Student: The target is an AIG2-like family protein from Paracoccaceae, possibly just one domain of it. Its sequence is: MHYFAYGNLMDIDLMQSSCPSARPVAVARLDGYELRFVKCTDTAHGGCTLIEDPAAVTWGVHYEMSEQDRAALDDSAGVKERRWALKPVVVKGLDGNDYQTVTYYIPDDRGPHKPTDSYVGPIYKGAEALNLPADYRNRLRTIIDEALATGA

The starting binder is a nanobody, numbered sequentially rather than by an antibody scheme: QVQLVESGGGLVQAGGSLRLSCAASRRLSSLYIMAWFRQAPGKEREFVAKILIGSGSTTYGDSVKGRFTISRDKGKNTVYLQMDSLKPEDTAVYYCAAKDITYFLVDTDEYDYWGQGTQVTVSS

Here is the predicted structure of the unmutated complex.
Amino acid sequence: MHYFAYGNLMDIDLMQSSCPSARPVAVARLDGYELRFVKCTDTAHGGCTLIEDPAAVTWGVHYEMSEQDRAALDDSAGVKERRWALKPVVVKGLDGNDYQTVTYYIPDDRGPHKPTDSYVGPIYKGAEALNLPADYRNRLRTIIDEALATGA
Amino acid sequence: QVQLVESGGGLVQAGGSLRLSCAASRRLSSLYIMAWFRQAPGKEREFVAKILIGSGSTTYGDSVKGRFTISRDKGKNTVYLQMDSLKPEDTAVYYCAAKDITYFLVDTDEYDYWGQGTQVTVSS
Repeated sequence: MHYFAYGNLMDIDLMQSSCPSARPVAVARLDGYELRFVKCTDTAHGGCTLIEDPAAVTWGVHYEMSEQDRAALDDSAGVKERRWALKPVVVKGLDGNDYQTVTYYIPDDRGPHKPTDSYVGPIYKGAEALNLPADYRNRLRTIIDEALATGA
Repeated sequence: QVQLVESGGGLVQAGGSLRLSCAASRRLSSLYIMAWFRQAPGKEREFVAKILIGSGSTTYGDSVKGRFTISRDKGKNTVYLQMDSLKPEDTAVYYCAAKDITYFLVDTDEYDYWGQGTQVTVSS
């Protein structure tokens, strides 16, 4: 089963804590999307989503995992409750391969979400460990800083 | 349902030390975050410390940074709070809290499980 992580699940240790069969296959980019933090259907909750932006690129990691672990990940994302929904995407690996995979997005955006430090920490840890491009890491820092200013 | 049981509270003089324990009824690997909170009489509940169970990464409240240390022992299903250089203003009921690993993708400052609390009293 395939999954493209662009948020806190770029932290491989965090991913494997819930999905022990998950194996990173490639560091990859998704063209035409930008990461944002938004509230989901339950406005007490939120997280990472993708918004269309033809000029934007979102970096992350493409995983392989068991069917059981992918089902557990869908449950964690609240797919049945439509907190997140599945999006088929094609990501371009640093290995030169294209991967047909899936990722999550928030289908019912209820406005800006201020992320907790527990949510942000794994995003930065994952971006560093994966050695994502420096210009993307700078953009990611700007996105996170703007989100942390939400509701202040 | 996860049960959390705090222990190690008591009376201590200012400048002293205590170690609090929080025993979980399930394996720590089934939890995403464990945290300590405290509440003094007539005050709001205050964040003290938290640990991400998988990575061991820790965060501290400003009032305790440099004096308190949170740690985990996965083998004993227990999280500890080492409290050094205690002050009278550290007097409170200390609560253990945990967030279930099944919800790590969803961001919230809410915790799923709470202990009953343990009293810490620091005399001047």

Where does it sit?

Tutor: On a site of helices, loops and strands, mostly through CDR3. Binder Phe104 and Leu105 lie against a largely hydrophobic patch including target Leu9, Leu14 and Ala77, while binder Asp107 hydrogen-bonds to target Gly46, His113 and Thr116. All structures and binding effects here are computed, not measured. Each mutant is compared with the template, the best design so far.

Student: Is the F104W mutant a poorer binder than the template?

Tutor: No, it is predicted to be equivalent. Tryptophan keeps this CDR3 position's backbone hydrogen bond to target Asn8 and its packing on Leu9, Leu14, Ser18 and Leu73, losing only Ser76. The larger ring finds no new partner, so Phe104 stays.

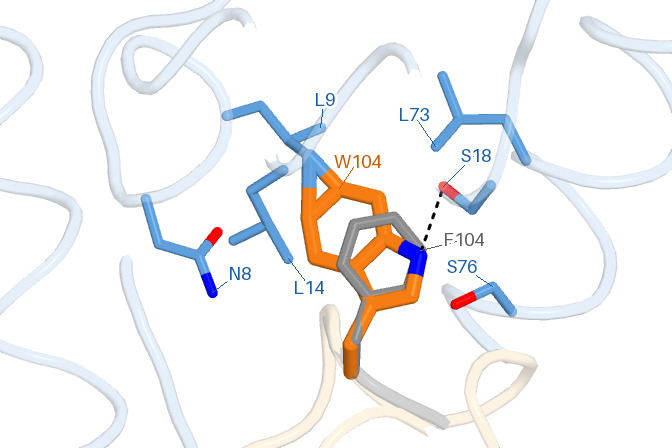
F104W beside target Leu9, Leu14, Ser18 and Leu73, with the old side chain gray, the new one orange and the target's residues blue. Dashes in these pictures mark polar contacts in a single prediction; the text counts only contacts that most of the models share.

Student: What would D109T do to target engagement?

Tutor: Probably nothing. Aspartate and threonine both only graze target Thr116, so the charge at this CDR3 position seems to matter little. The template stands.

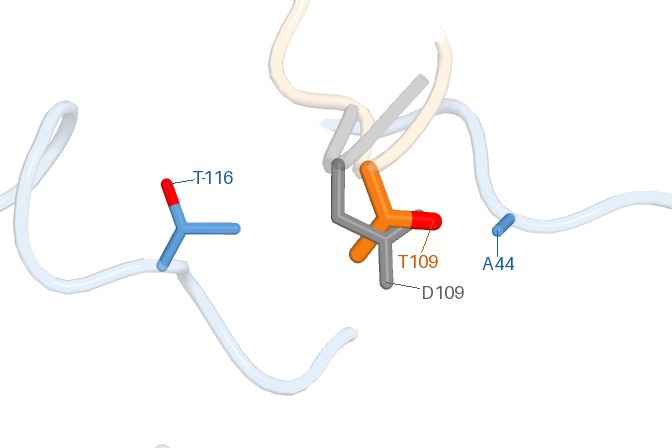
D109T with target Ala44 and Thr116.

Student: Is T102N an upgrade?

Tutor: No, more of a sidegrade in the predictions. Binder Thr102, in CDR3, hydrogen-bonds through its backbone to target Ser76, which asparagine merely brushes. That bond appears dispensable, but nothing is gained, so threonine remains.

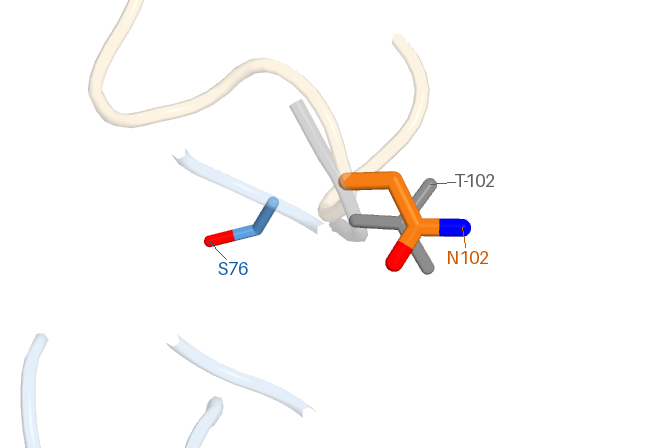
T102N with target Ser76.

Student: Is T102I/D109G likely to harm binding?

Tutor: Yes, likely harmful, and it is dropped. The template's bond to target Ser76 and light touch on Thr116 give way to an uncertain placement of the nanobody. Isoleucine removes a hydroxyl and glycine may loosen the loop, but neither can be singled out.

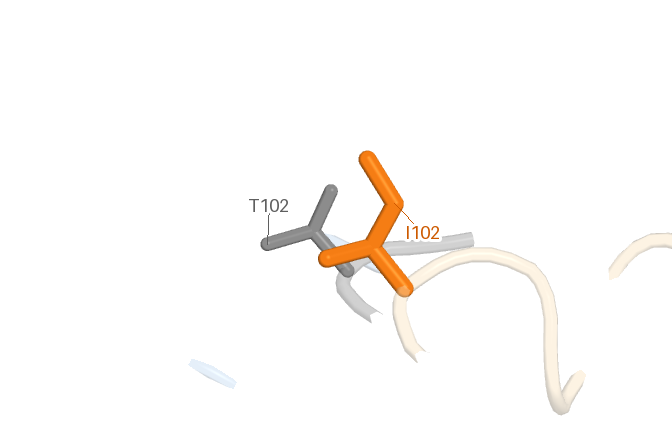
T102I, with no target residue near enough to be drawn.

Student: Does D107G/T108S strengthen binding?

Tutor: No, predicted binding gets weaker, with no reliable pose, so the template is unchanged. Binder Asp107 had a web of hydrogen bonds and packed against target Tyr119, while binder Thr108 rested on target His45. Glycine has no side chain to support that web, making it the likelier culprit, though the mutations came together.

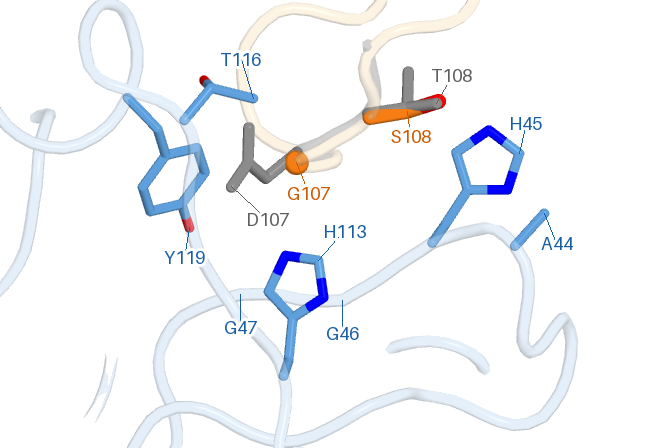
D107G/T108S with target His45, Gly46, His113, Thr116 and Tyr119.

Student: Does Y103N/T108E undermine what the template does well?

Tutor: Yes, it is predicted to, and it is set aside. In CDR3, Tyr103 only skimmed target Ser76, whereas Thr108 packed on target His45. A longer, charged glutamate might fit poorly there, but the mutant's pose is too uncertain to show this.

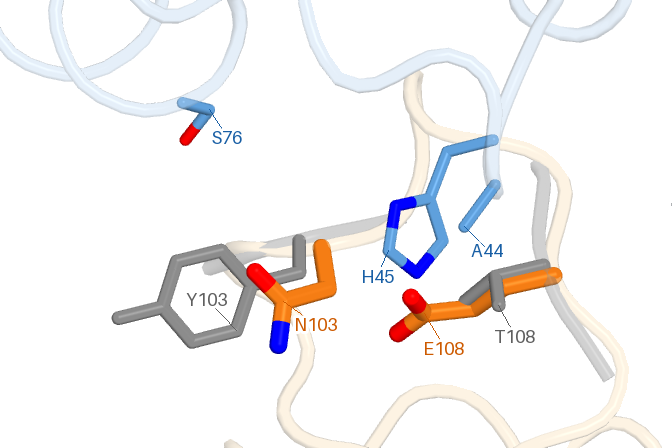
Y103N/T108E with target Ala44, His45 and Ser76.

Student: Is F104M a poorer binder?

Tutor: No, it is predicted to be a better one, and becomes the template. Methionine keeps the backbone bond to target Asn8 and packing on Leu9, Leu14 and Ser18, but gives up Leu73 and Ser76. Binder Ile101 now also reaches target Ser17. Perhaps a slimmer hydrophobic side chain lets the loop settle more comfortably than either ring does.

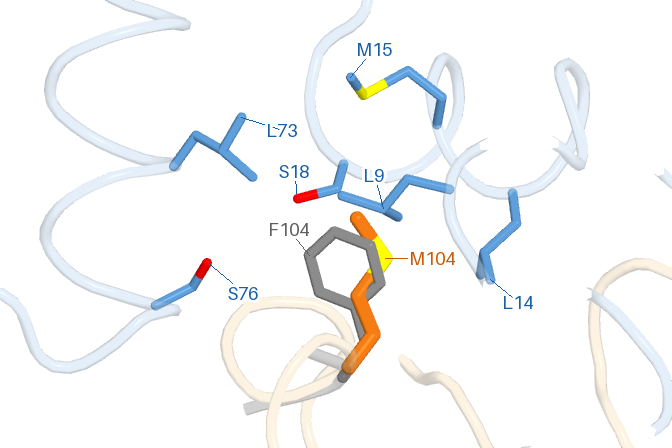
F104M with target Leu9, Leu14, Ser18, Leu73 and Ser76.

Student: What should I expect from T108V?

Tutor: Probably weaker engagement, so it is not kept. Valine packs on target His45 just as threonine does, so the contacts don't explain the loss. Swapping a hydroxyl for a methyl suggests that this spot favors a small polar group.

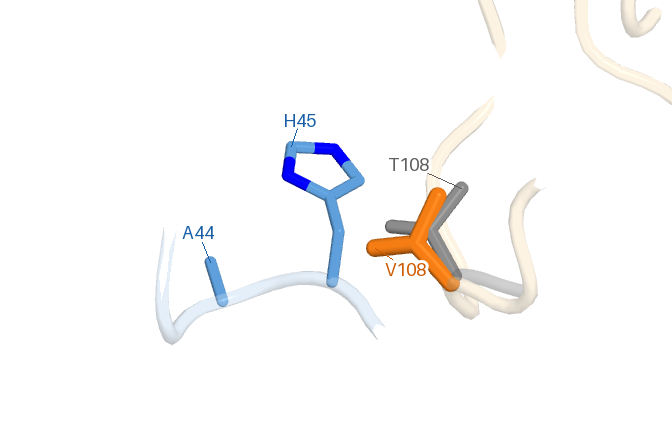
T108V with target Ala44 and His45.

Student: Would M104V/T108S be an upgrade?

Tutor: Yes, a predicted upgrade, and both mutations carry forward. Binder Val104 retains the bond to target Asn8 and packing on Leu9 and Leu14, while leaving Ser18. Binder Ser108 keeps a hydroxyl and still rests on target His45, and CDR2's Leu52 picks up target Pro122. Less bulk may suit the loop, but the credit belongs to the pair.

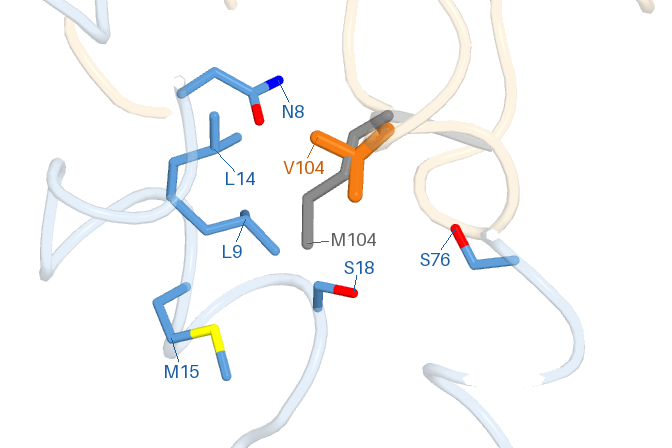
M104V with target Asn8, Leu9, Leu14 and Ser18.

Student: Could G54Y/S55E be harmful to binding?

Tutor: No, it is likely beneficial, and is the new template. In CDR2, Gly54 had no stable contact; tyrosine hydrogen-bonds to target Asp11 and packs on Asp11, Asp13 and Leu14. Its ring and hydroxyl suit that mixed hydrophobic and acidic surface. Binder Glu55, like serine, only brushes target Lys125. Meanwhile binder Leu52 loses packing on target Ser118 and Pro122, and binder Val104 on target Leu9. Tyrosine plausibly drives the gain, though it is not tested alone.

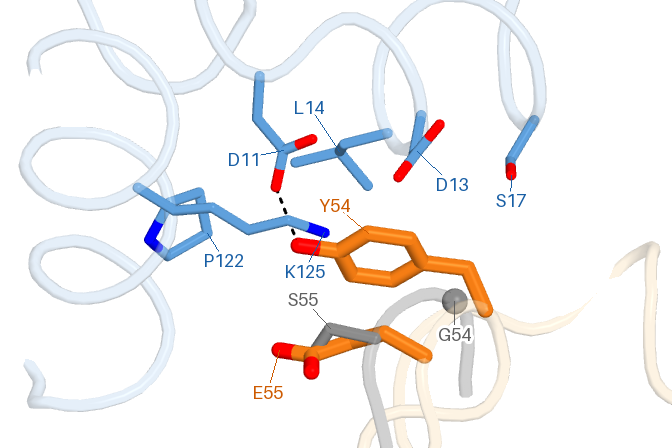
G54Y/S55E with target Asp11, Asp13, Leu14 and Lys125.

Student: Does L52F/T102Y make binding stronger?

Tutor: No, predicted binding stays about the same, and the template holds. Binder Phe52 packs on target Ser118, which leucine hardly reached. Binder Tyr102 trades the backbone bond to target Ser76 for hydrogen bonds to Asp75 and packing on both. Binder Glu55 gains a salt bridge to target Lys125, and binder Val104 regains target Leu9. Why these additions bring no benefit is unclear.

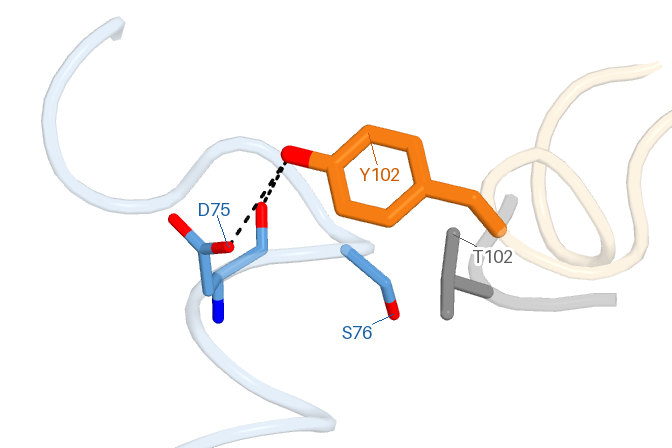
T102Y with target Asp75 and Ser76.

Student: Does Y103N by itself undermine the template?

Tutor: No, it is expected to keep pace, without replacing it. Both side chains just graze target Ser76, so the ring seems unnecessary. That points to T108E as the trouble in the earlier pair, although the template has since changed.

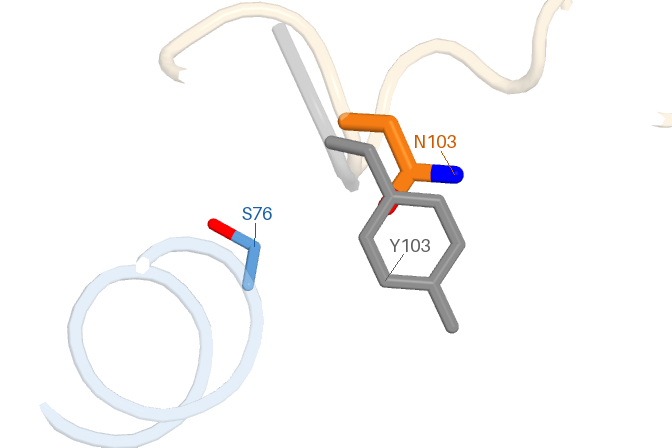
Y103N with target Ser76.

Student: Is D107R a poorer binder than the template?

Tutor: Yes, far poorer by prediction, with no dependable pose, and it is discarded. Aspartate's short carboxylate can accept hydrogen bonds from target His113 and Thr116. Arginine is long, positive and a donor, so it presumably cannot serve the same partners.

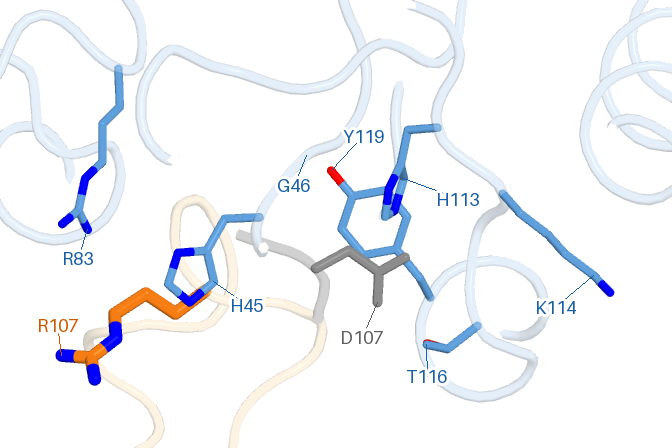
D107R laid onto the template's pose, with target Gly46, His113, Thr116 and Tyr119.

Student: How would L52I/T59V affect engagement?

Tutor: Probably no change, so the template stays. Both are in CDR2. Isoleucine skims target Ser118 as leucine does, while valine lacks the hydroxyl for threonine's bond to target Asp117. Bonds from binder Lys50 to target Ser118 and binder Glu110 to target His45 also disappear. A new salt bridge from binder Glu55 to target Lys125 may compensate, or those bonds may matter little.

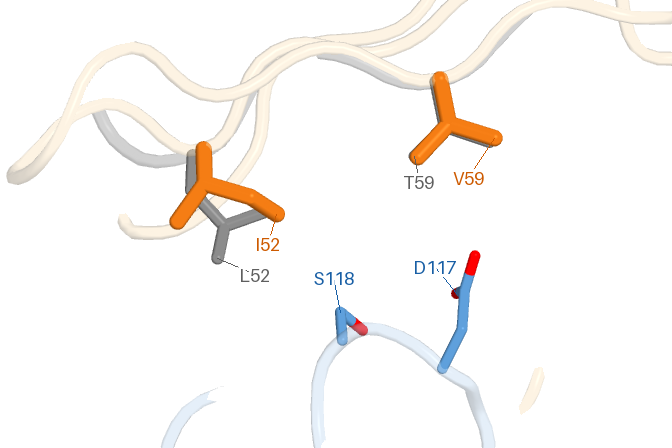
L52I/T59V with target Asp117 and Ser118.

Student: Is L105V/D107E an upgrade?

Tutor: No, a large predicted downgrade. Binder Glu107 keeps aspartate's contacts and adds target Pro115. Binder Val105 exchanges target Leu9 for Trp84, retaining Ala77, Tyr104 and the backbone bond to Tyr119. Elsewhere, binder Val104 loses target Leu14 and binder Glu110 its bond to target His45, while binder Leu52 and Val106 gain some packing. The contacts hardly explain so large a drop. A longer acid might displace the loop, or a shorter hydrophobe underfill its patch, but the two cannot be separated.

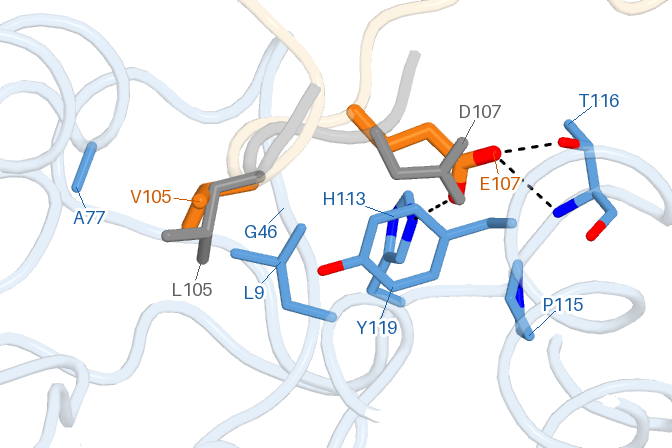
L105V/D107E with target Leu9, Ala77, His113, Pro115 and Thr116.

Student: Which design comes out best?

Tutor: The one carrying G54Y/S55E/F104V/T108S, predicted to bind far better than the start, with a confidently modelled interface: QVQLVESGGGLVQAGGSLRLSCAASRRLSSLYIMAWFRQAPGKEREFVAKILIYEGSTTYGDSVKGRFTISRDKGKNTVYLQMDSLKPEDTAVYYCAAKDITYVLVDSDEYDYWGQGTQVTVSS

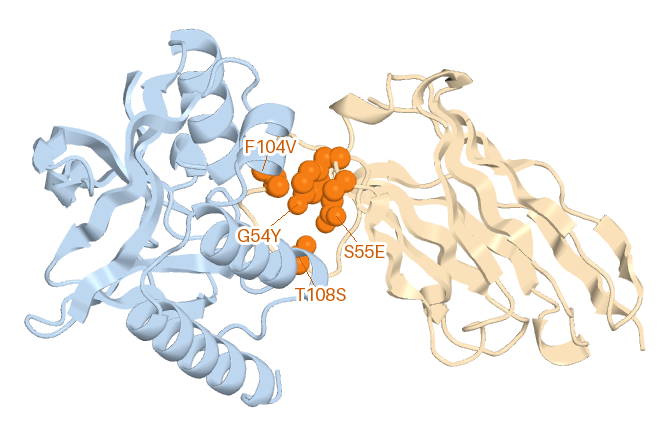
The final complex, with the target pale blue, the binder pale orange and side chains that differ from the start as orange spheres.

Student: So what does this target want from a binder?

Tutor: The predictions favor a CDR3 anchored by Asp107, bonding to target Gly46, His113 and Thr116. Before it comes a hydrophobic stretch: a nonaromatic residue such as valine at 104 against target Leu14, Leu105 against target Leu9, Ala77 and Tyr104, and Val106 against target His45 and Trp84. Binder position 108 does best with a small hydroxyl side chain beside target His45.

Outside CDR3, they favor Tyr54, introduced alongside Glu55, against target Asp11, Asp13 and Leu14. Binder Tyr32 on target Leu14 and the salt bridge from binder Lys50 to target Asp117 persist, though neither residue is varied. Binder positions 52, 59, 102, 103 and 109 tolerate some substitutions without gain.

They disfavor valine and probably glutamate at 108, the T102I/D109G and L105V/D107E pairs, and above all arginine at 107. Every mutant that replaces Asp107 is predicted to bind worse, even when its contacts survive.